An antibody Fv against a cupin type-2 domain-containing protein

A loop glutamate, met by two antibody loops at once, marked this site on our target, a cupin type-2 domain-containing protein from Enterobacterales. Every structure and outcome here was computed, and none was checked by experiment.

The target sequence: MSQMTALRKVKNLKQEFDLIKEVWSPKVITQTNEYKIIILLADGDFIWHTHKDEDKVFMVIEGELRIDFKDDHVIIKQGEFFVVPKGEESKPSSKELTKLLLIEPIVTNSGQ

The starting Fv: VH: QITLKESGPTLVKPTQTLTLTCTVSGFSLSYYSVHWIRQPPGKALEWLGVIYIKNEKDYNAAFMSRLTITKDNSKNQVVLTMNNMDPVDTATYYCARSYGGVYIFPYWGQGTLVTVSS VL: DIQMTQSPSSLSASVGDRVTITCKASQDISTKLAWYQQKPGKAPKLLIYDASYLYTGVPDRFSGSGYGTDFTFTISSLQPEDIATYFCQQTKSLPLTFGQGTKLEIK

Predicted starting complex, target first:
């Protein structure tokens, strides 16, 4: 199936989430010329990390996500979204299984 | 408290099949994968494979012809089966849990030494 | 498969010394590298992930750095309890692969 054929298919998020193999494992479900659409299951604490080359949009499809920063935090509820800027240390977590949709740019020659 | 514990035979004869059971507690096999990793005496750790939440598996190609990983979520058990054991397979066998799709291992079982000899 | 090569294979140092261990990957792994401590008869203990992040509860005398293929692990002031084997792991792709280890002894 070519990339052009994939762009003309309707994507069903429930079906795509059913294919995820484990929590905290990003799955690219489609991409455009400039952006990736990613889904992710969250449960419990993730680790502190930094995305050096790209901003990330976190949208909660089901559940609730907490994102800690060094000096504050945000709570993202179902139907809400938040942009984590590149270069910022963050630690996402959730109290229960949470379904996320992420949007981030395609980054070429990313070394970091 | 997250725990993993390996159990099974400690002595196996060449050509026999090894079966090891990893019993987990403090997390659900419905949400986390479990990896098998071994360490021959005095040598580097070798990653054997992983079983994912929906029973998919990935095996190290060096072992995949004789390796099977299965699980029973209701019993909190992951089972490693390795056929045709050889003395070079003598190692301490570990089960371990990652941070989901980030393959670092903060949680290991105590390990079980399996000796393969006549 | 990504090969991980450590140096040195062993070293001896005195309490209070700065200790440095290196790990090289056979191909670019970005920052996808972890460091472990393993004492005899024990399972490995995660110290550092993503090349430079200290895992929870690990003393800050341990540190890591590097990017791409060349990585460094440092103990700033060696303590008696640091006698162990230390090894790296690439976390980028399956099969996961580990360095052969560096055995650290106290003089």
């Amino acid at each position: 199936m070519s990339q052009m054929t994939a762009l003309r298919k309707v994507k069903n998020l429930k079906q795509e989430f059913d294919l995820i193999k484990e929590v905290w494992s990003p799955k690219v479900i489609t991409q455009t010329n400039e952006y990736k659409i990613i889904i992710l299951l969250a449960d419990g604490d993730f680790i502190w990390h930094t995305h050096k080359d790209e901003d990330k949009v976190f949208m909660v499809i089901e559940g609730e996500l907490r994102i800690d920063f060094k000096d504050d935090h945000v709570i993202i509820k179902q139907g809400e979204f938040f942009v984590v800027p590149k270069g910022e240390e963050s630690k996402p977590s959730s109290k229960e299984l949470t379904k996320l949709l992420l949007i981030e740019p395609i980054v070429t020659n990313s070394g970091q | 408290q997250i725990t993993l514990k390996e159990s099974g035979p400690t002595l196996v004869k060449p050509t026999q099949t090894l079966t090891l059971t990893c019993t987990v507690s403090g997390f659900s096999l419905s949400y986390y994968s479990v990896h098998w990793i071994r360490q021959p005496p005095g040598k580097a750790l070798e990653w054997l494979g992983v079983i994912y939440i929906k029973n998919e598996k990935d095996y190290n190609a060096a072992f995949m012809s004789r390796l099977t990983i299965t699980k029973d979520n209701s019993k909190n058990q992951v089972v490693l089966t390795m056929n045709n054991m050889d003395p070079v397979d003598t190692a301490t066998y570990y089960c371990a849990r990652s941070y989901g799709g980030v393959y670092i291992f903060p949680y290991w079982g105590q390990g079980t030494l399996v000796t393969v000899s006549s | 498969d990504i090969q991980m090569t450590q140096s040195p294979s062993s070293l001896s140092a005195s309490v209070g010394d700065r200790v440095t261990i290196t790990c090289k990957a056979s191909q670019d792994i970005s920052t996808k590298l972890a460091w472990y401590q393993q004492k005899p008869g024990k399972a490995p203990k995660l110290l550092i992930y993503d090349a430079s992040y200290l895992y929870t509860g690990v003393p800050d005398r341990f540190s890591g750095s590097g990017y791409g293929t060349d990585f460094t692990f440092t103990i700033s002031s060696l303590q008696p309890e640091d006698i162990a084997t230390y090894f790296c792991q690439q976390t980028k792709s399956l099969p996961l692969t580990f360095g052969q280890g560096t055995k650290l002894e106290i003089k």

HC and LC mark the antibody's heavy and light chains, residues without a chain label are the target's, and numbering runs sequentially along each chain.

That glutamate, E22, hydrogen-bonded to HC S33 and HC Y103, while neighbouring K21 formed salt bridges with HC E56 and HC D58. On a second target loop, hydrophobic F46 and I47 met CDR-H3, and W48 met two LC tyrosines.

Round 1. HC V102Y with LC T91Y was likely beneficial for binding, as predicted against the start. In CDR-H3, valine had touched only F46, whereas the larger tyrosine also reached I47. LC 91 made no lasting contact in either form, and the HC D58 salt bridge disappeared. Neither mutation could be credited alone, and both entered the working design.

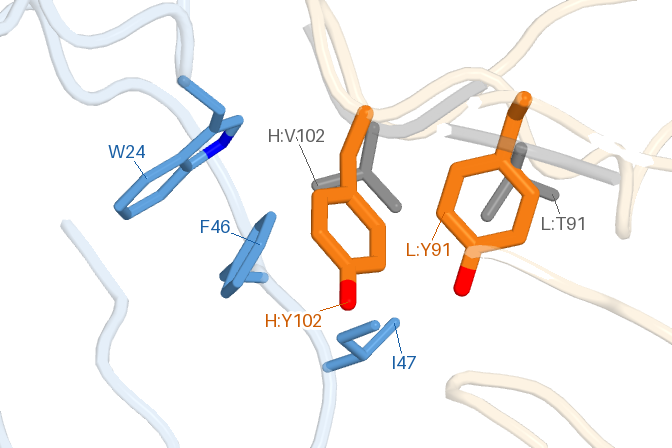
HC V102Y and LC T91Y, with old side chains gray, new ones orange, and target W24, F46 and I47 blue. Only one of the repeated predictions is pictured each time, with dashes for its possible hydrogen bonds; some don't hold up in repeat predictions, and the text doesn't count them.

Round 2. With HC Y31R and HC Y52W, predicted affinity stayed about level. The CDR-H1 arginine kept tyrosine's backbone bond to V23 and its contact with L97, adding packing against V23. In CDR-H2, tryptophan lay against K21 and E22 as tyrosine had. Similar contacts may explain the tie, and neither mutation was kept.

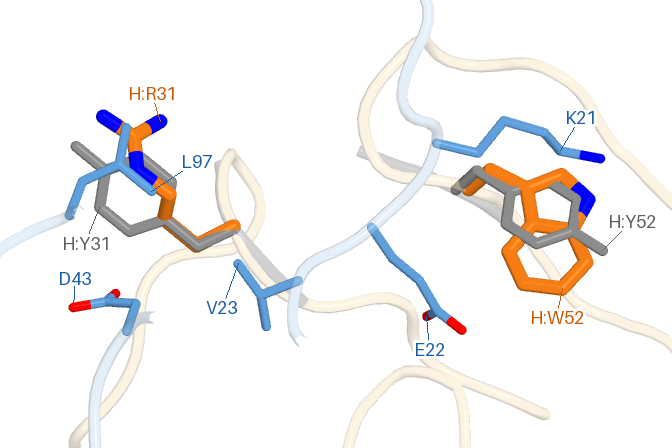
HC Y31R and HC Y52W beside target K21, E22, V23 and L97.

Round 3. Modelled binding after HC I53V and HC Y99K improved, tentatively. Valine preserved isoleucine's contacts with K21 and E22. At HC 99, tyrosine had rested against D45, F46 and I47; lysine still touched I47 and hydrogen-bonded to the D45 backbone. A positive charge plausibly suited that acidic neighbourhood, though its effect was not isolated. Both mutations were carried forward.

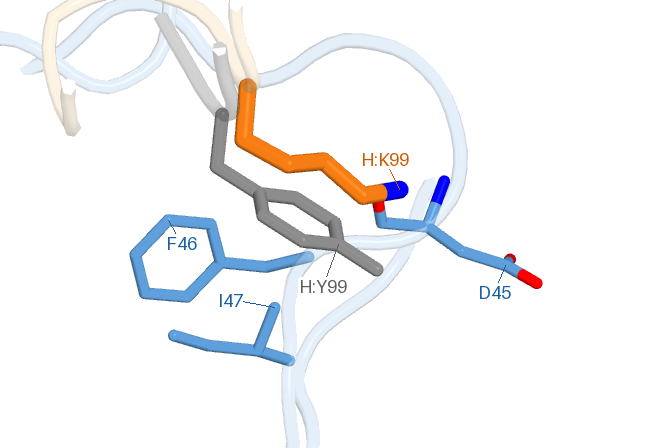
HC Y99K with target D45, F46 and I47.

Round 4. The binder bearing HC I104V and LC Y55F fell far below the working design in the predictions. The CDR-H3 isoleucine had only grazed I47, and the CDR-L2 tyrosine had no consistent target contact, yet the variant could not be placed reliably. Either residue may have supported the antibody's own loops. Both stayed as they were.

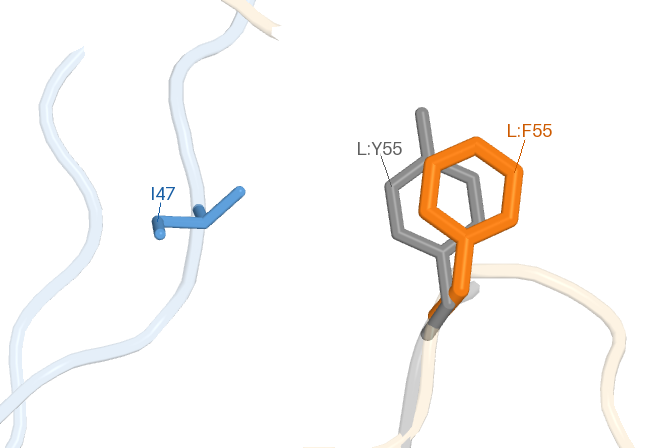
LC Y55F near target I47, overlaid on the earlier pose.

Round 5. The HC Y102F variant showed reduced predicted binding and was set aside. Phenylalanine lay against F46 and I47 just as tyrosine had, and HC K99 gained contact with F46. The contacts did not explain why removing the hydroxyl hurt.

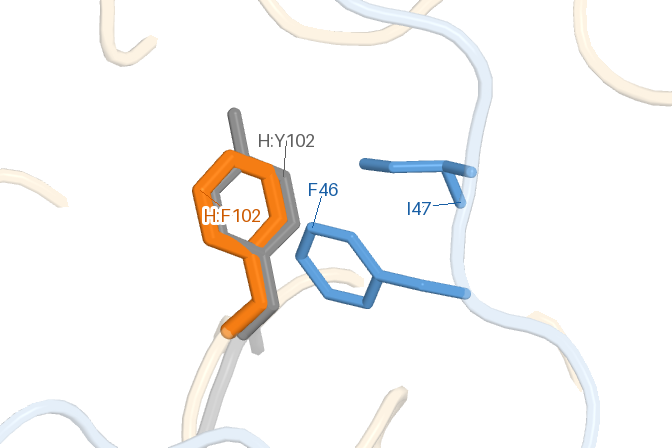
HC Y102F beside target F46 and I47.

Round 6. HC G100K with LC Y53H was predicted to be highly detrimental to binding. The glycine had brushed E22, V23 and W24, while the tyrosine had packed against W48, H49 and E89 and hydrogen-bonded to T50. No dependable pose emerged. Lysine may have crowded CDR-H3, or the smaller histidine may have covered too little surface, and the pair was dropped.

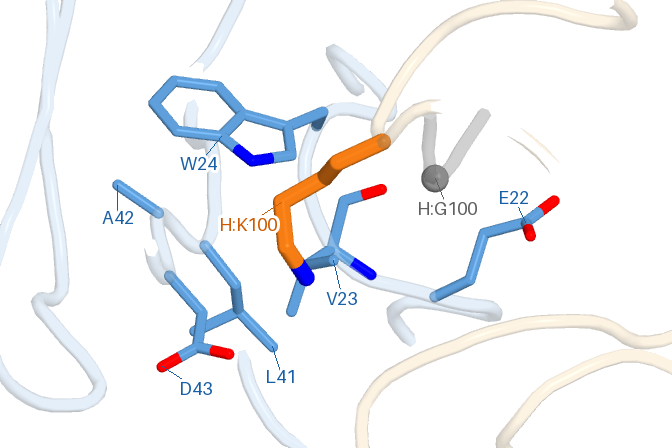
HC G100K on the earlier pose, among target E22, V23, W24 and D43.

Round 7. With HC S98N, computed affinity diminished sharply. Serine had lightly touched E22, and with asparagine the binding arrangement became uncertain. This lone mutation suggested that the base of CDR-H3 had little spare room, or needed serine's hydroxyl to hold its shape. Serine stayed.

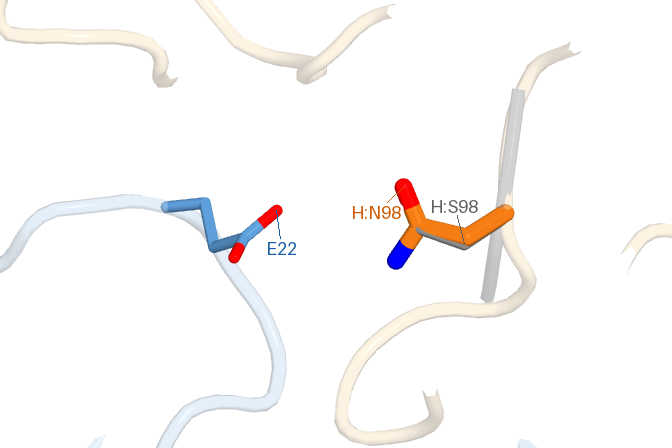
HC S98N near target E22, superimposed on the earlier pose.

Round 8. Predicted binding after HC V53I and HC I104V was greatly reduced, and neither was adopted. HC V53 had contacted K21 and E22, and HC I104 had skimmed I47, but the variant gave no trustworthy pose for comparison. HC I104V had now appeared in two steep declines, which made it a suspect without isolating it.

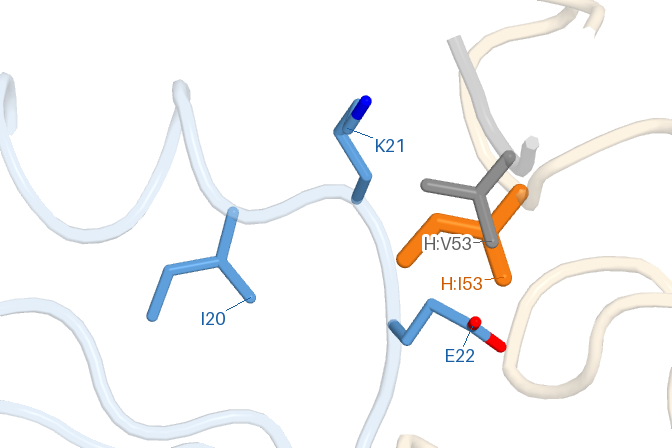
HC V53I with target I20, K21 and E22.

Round 9. The binder bearing LC Y53N was predicted to underperform the working design. Tyrosine had spanned W48, H49 and E89 and bonded to T50, whereas asparagine merely brushed W48. A short amide apparently could not replace a broad ring tipped with a hydroxyl, so tyrosine remained.

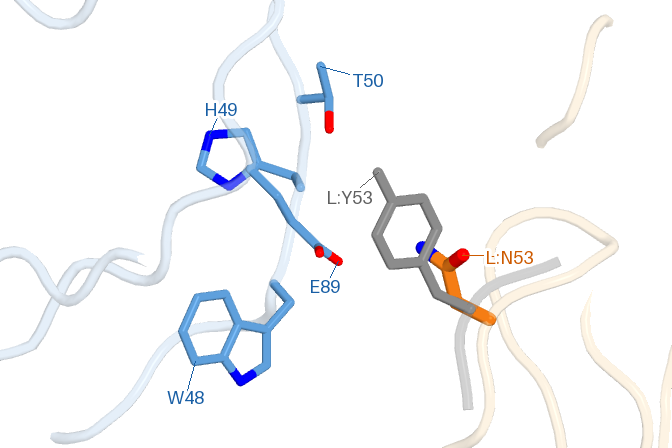
LC Y53N beside target W48, H49, T50 and E89.

Round 10. The HC Y102T variant showed weaker modelled binding and was discarded. Threonine kept tyrosine's contact with F46 but lost I47, although HC I104 now packed there. A small polar side chain probably suited this hydrophobic patch less well.

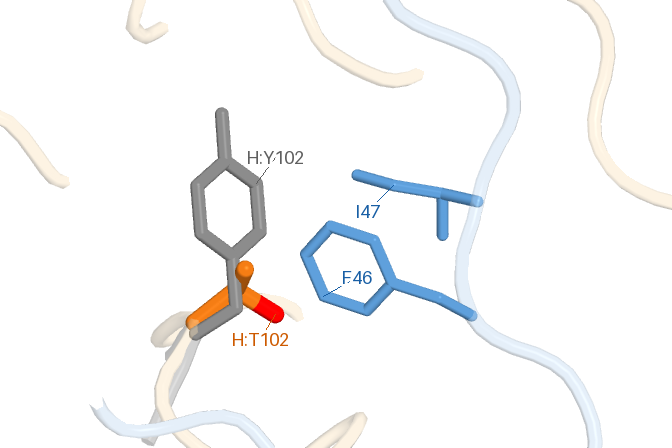
HC Y102T with target F46 and I47.

Round 11. HC G100R with LC Y53L was expected to be very harmful to binding. Arginine put bulk and charge where glycine had skirted E22 through W24, and leucine lacked the hydroxyl available for bonding to T50. Without a credible pose, the two effects could not be separated. The working design stood.

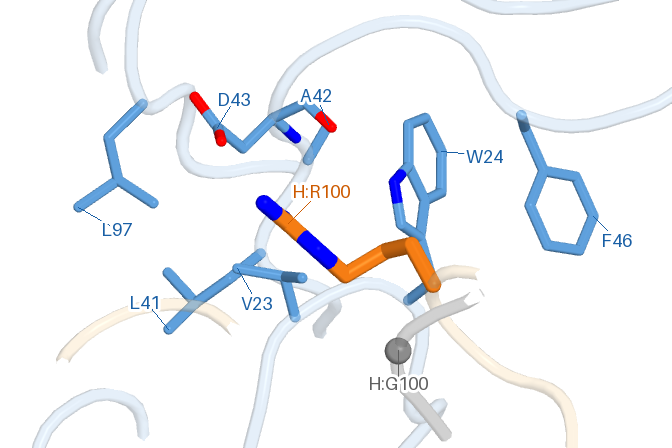
HC G100R laid onto the earlier pose, near target V23, W24, D43 and F46.

Round 12. With HC Y102V, predicted affinity improved, and this return to the starting residue was kept. Valine now touched both F46 and I47, as tyrosine had, and HC K99 gained F46. That gain had also accompanied phenylalanine and threonine, so it could not explain the result alone. Valine has roughly threonine's shape without its polarity, suggesting that a compact hydrophobe fitted here. Round 1's gain may therefore have come from LC T91Y, though the surrounding sequence had since changed.

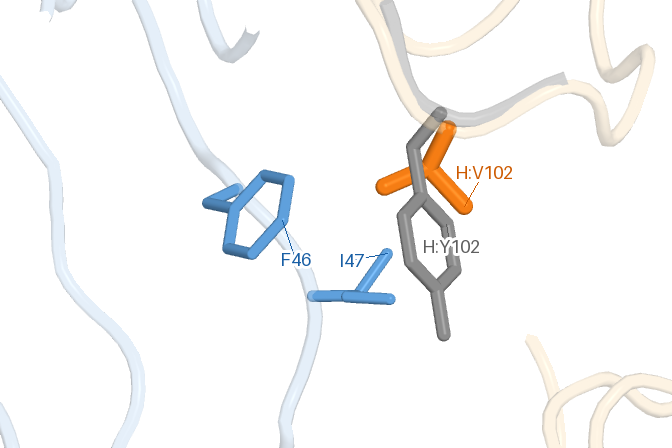
HC Y102V beside target F46 and I47.

Round 13. Computed binding after HC Y52D and HC I104W dropped steeply, and both were rejected. Aspartate removed the ring resting on K21 and could have repelled E22, while tryptophan added bulk where isoleucine had just reached I47. Either explanation remained conjecture, because the complex could not be modelled with confidence.

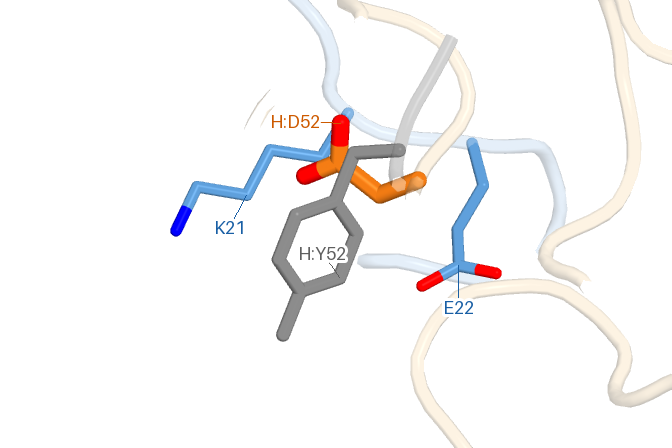
HC Y52D on the earlier pose, with target K21 and E22.

Round 14. The binder bearing HC S98N and HC K99L trailed the working design badly in predicted binding. It gave up the serine beside E22 and the lysine engaging D45, F46 and I47, and found no reliable pose. Asparagine alone had done comparable harm in round 7, so leucine's effect was unknown. Neither was retained.

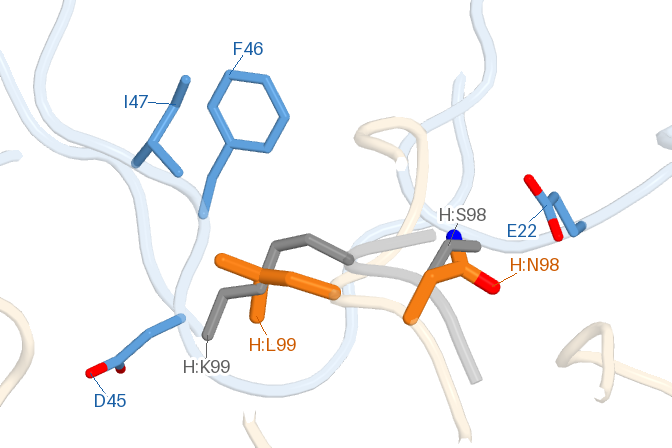
HC S98N and HC K99L with target E22, D45, F46 and I47.

Round 15. The variant with HC Y52W and HC V53I showed much weaker predicted binding and was not kept. Tryptophan leaned on E22 where tyrosine had leaned on K21, and isoleucine preserved valine's contacts. HC Y103 lost its packing against E22, though other contacts formed. The same two residues had coexisted without a net penalty in round 2, so their effect probably depended on the rest of the sequence.

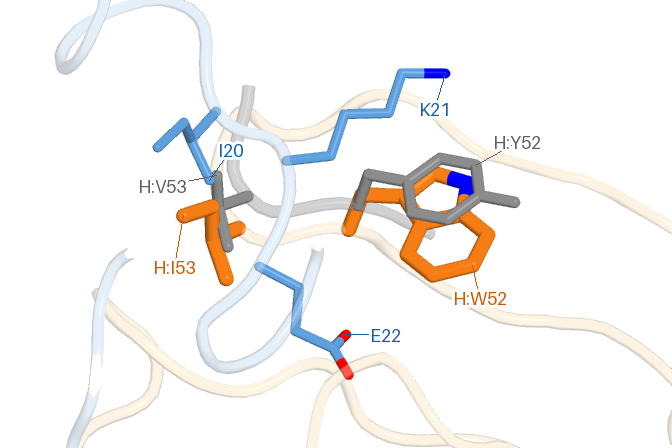
HC Y52W and HC V53I beside target I20, K21 and E22.

The best design overall came from round 12 and differed from the start by HC I53V, HC Y99K and LC T91Y. It ranked far above the start, with a moderately confident predicted interface.

Its sequence: VH: QITLKESGPTLVKPTQTLTLTCTVSGFSLSYYSVHWIRQPPGKALEWLGVIYVKNEKDYNAAFMSRLTITKDNSKNQVVLTMNNMDPVDTATYYCARSKGGVYIFPYWGQGTLVTVSS VL: DIQMTQSPSSLSASVGDRVTITCKASQDISTKLAWYQQKPGKAPKLLIYDASYLYTGVPDRFSGSGYGTDFTFTISSLQPEDIATYFCQQYKSLPLTFGQGTKLEIK

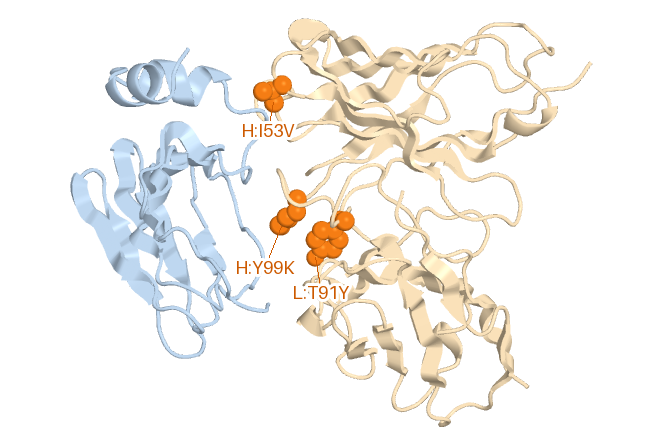
The final complex, with the target pale blue, the binder pale orange and side chains that differ from the start as orange spheres.

So what did this target want? Along K21 to W24, the predictions favored hydroxyls at HC S33 and HC Y103 for E22, the HC Y52 ring against K21, and backbone bonds from HC Y31, HC V53 and HC G101. Along D45 to T50, they favored a long, positive lysine at HC 99, introduced together with HC V53, and a compact, nonpolar valine at HC 102. Tyrosines at LC 49 and LC 53 supplied both packing and hydrogen bonds.

The predictions argued against asparagine at HC 98 or LC 53, and against phenylalanine or threonine at HC 102. Less certainly, because those mutations came in pairs, they favored keeping tyrosine at HC 52, glycine at HC 100 and isoleucine at HC 104. Light contact with the target did not mean that a position was free to change.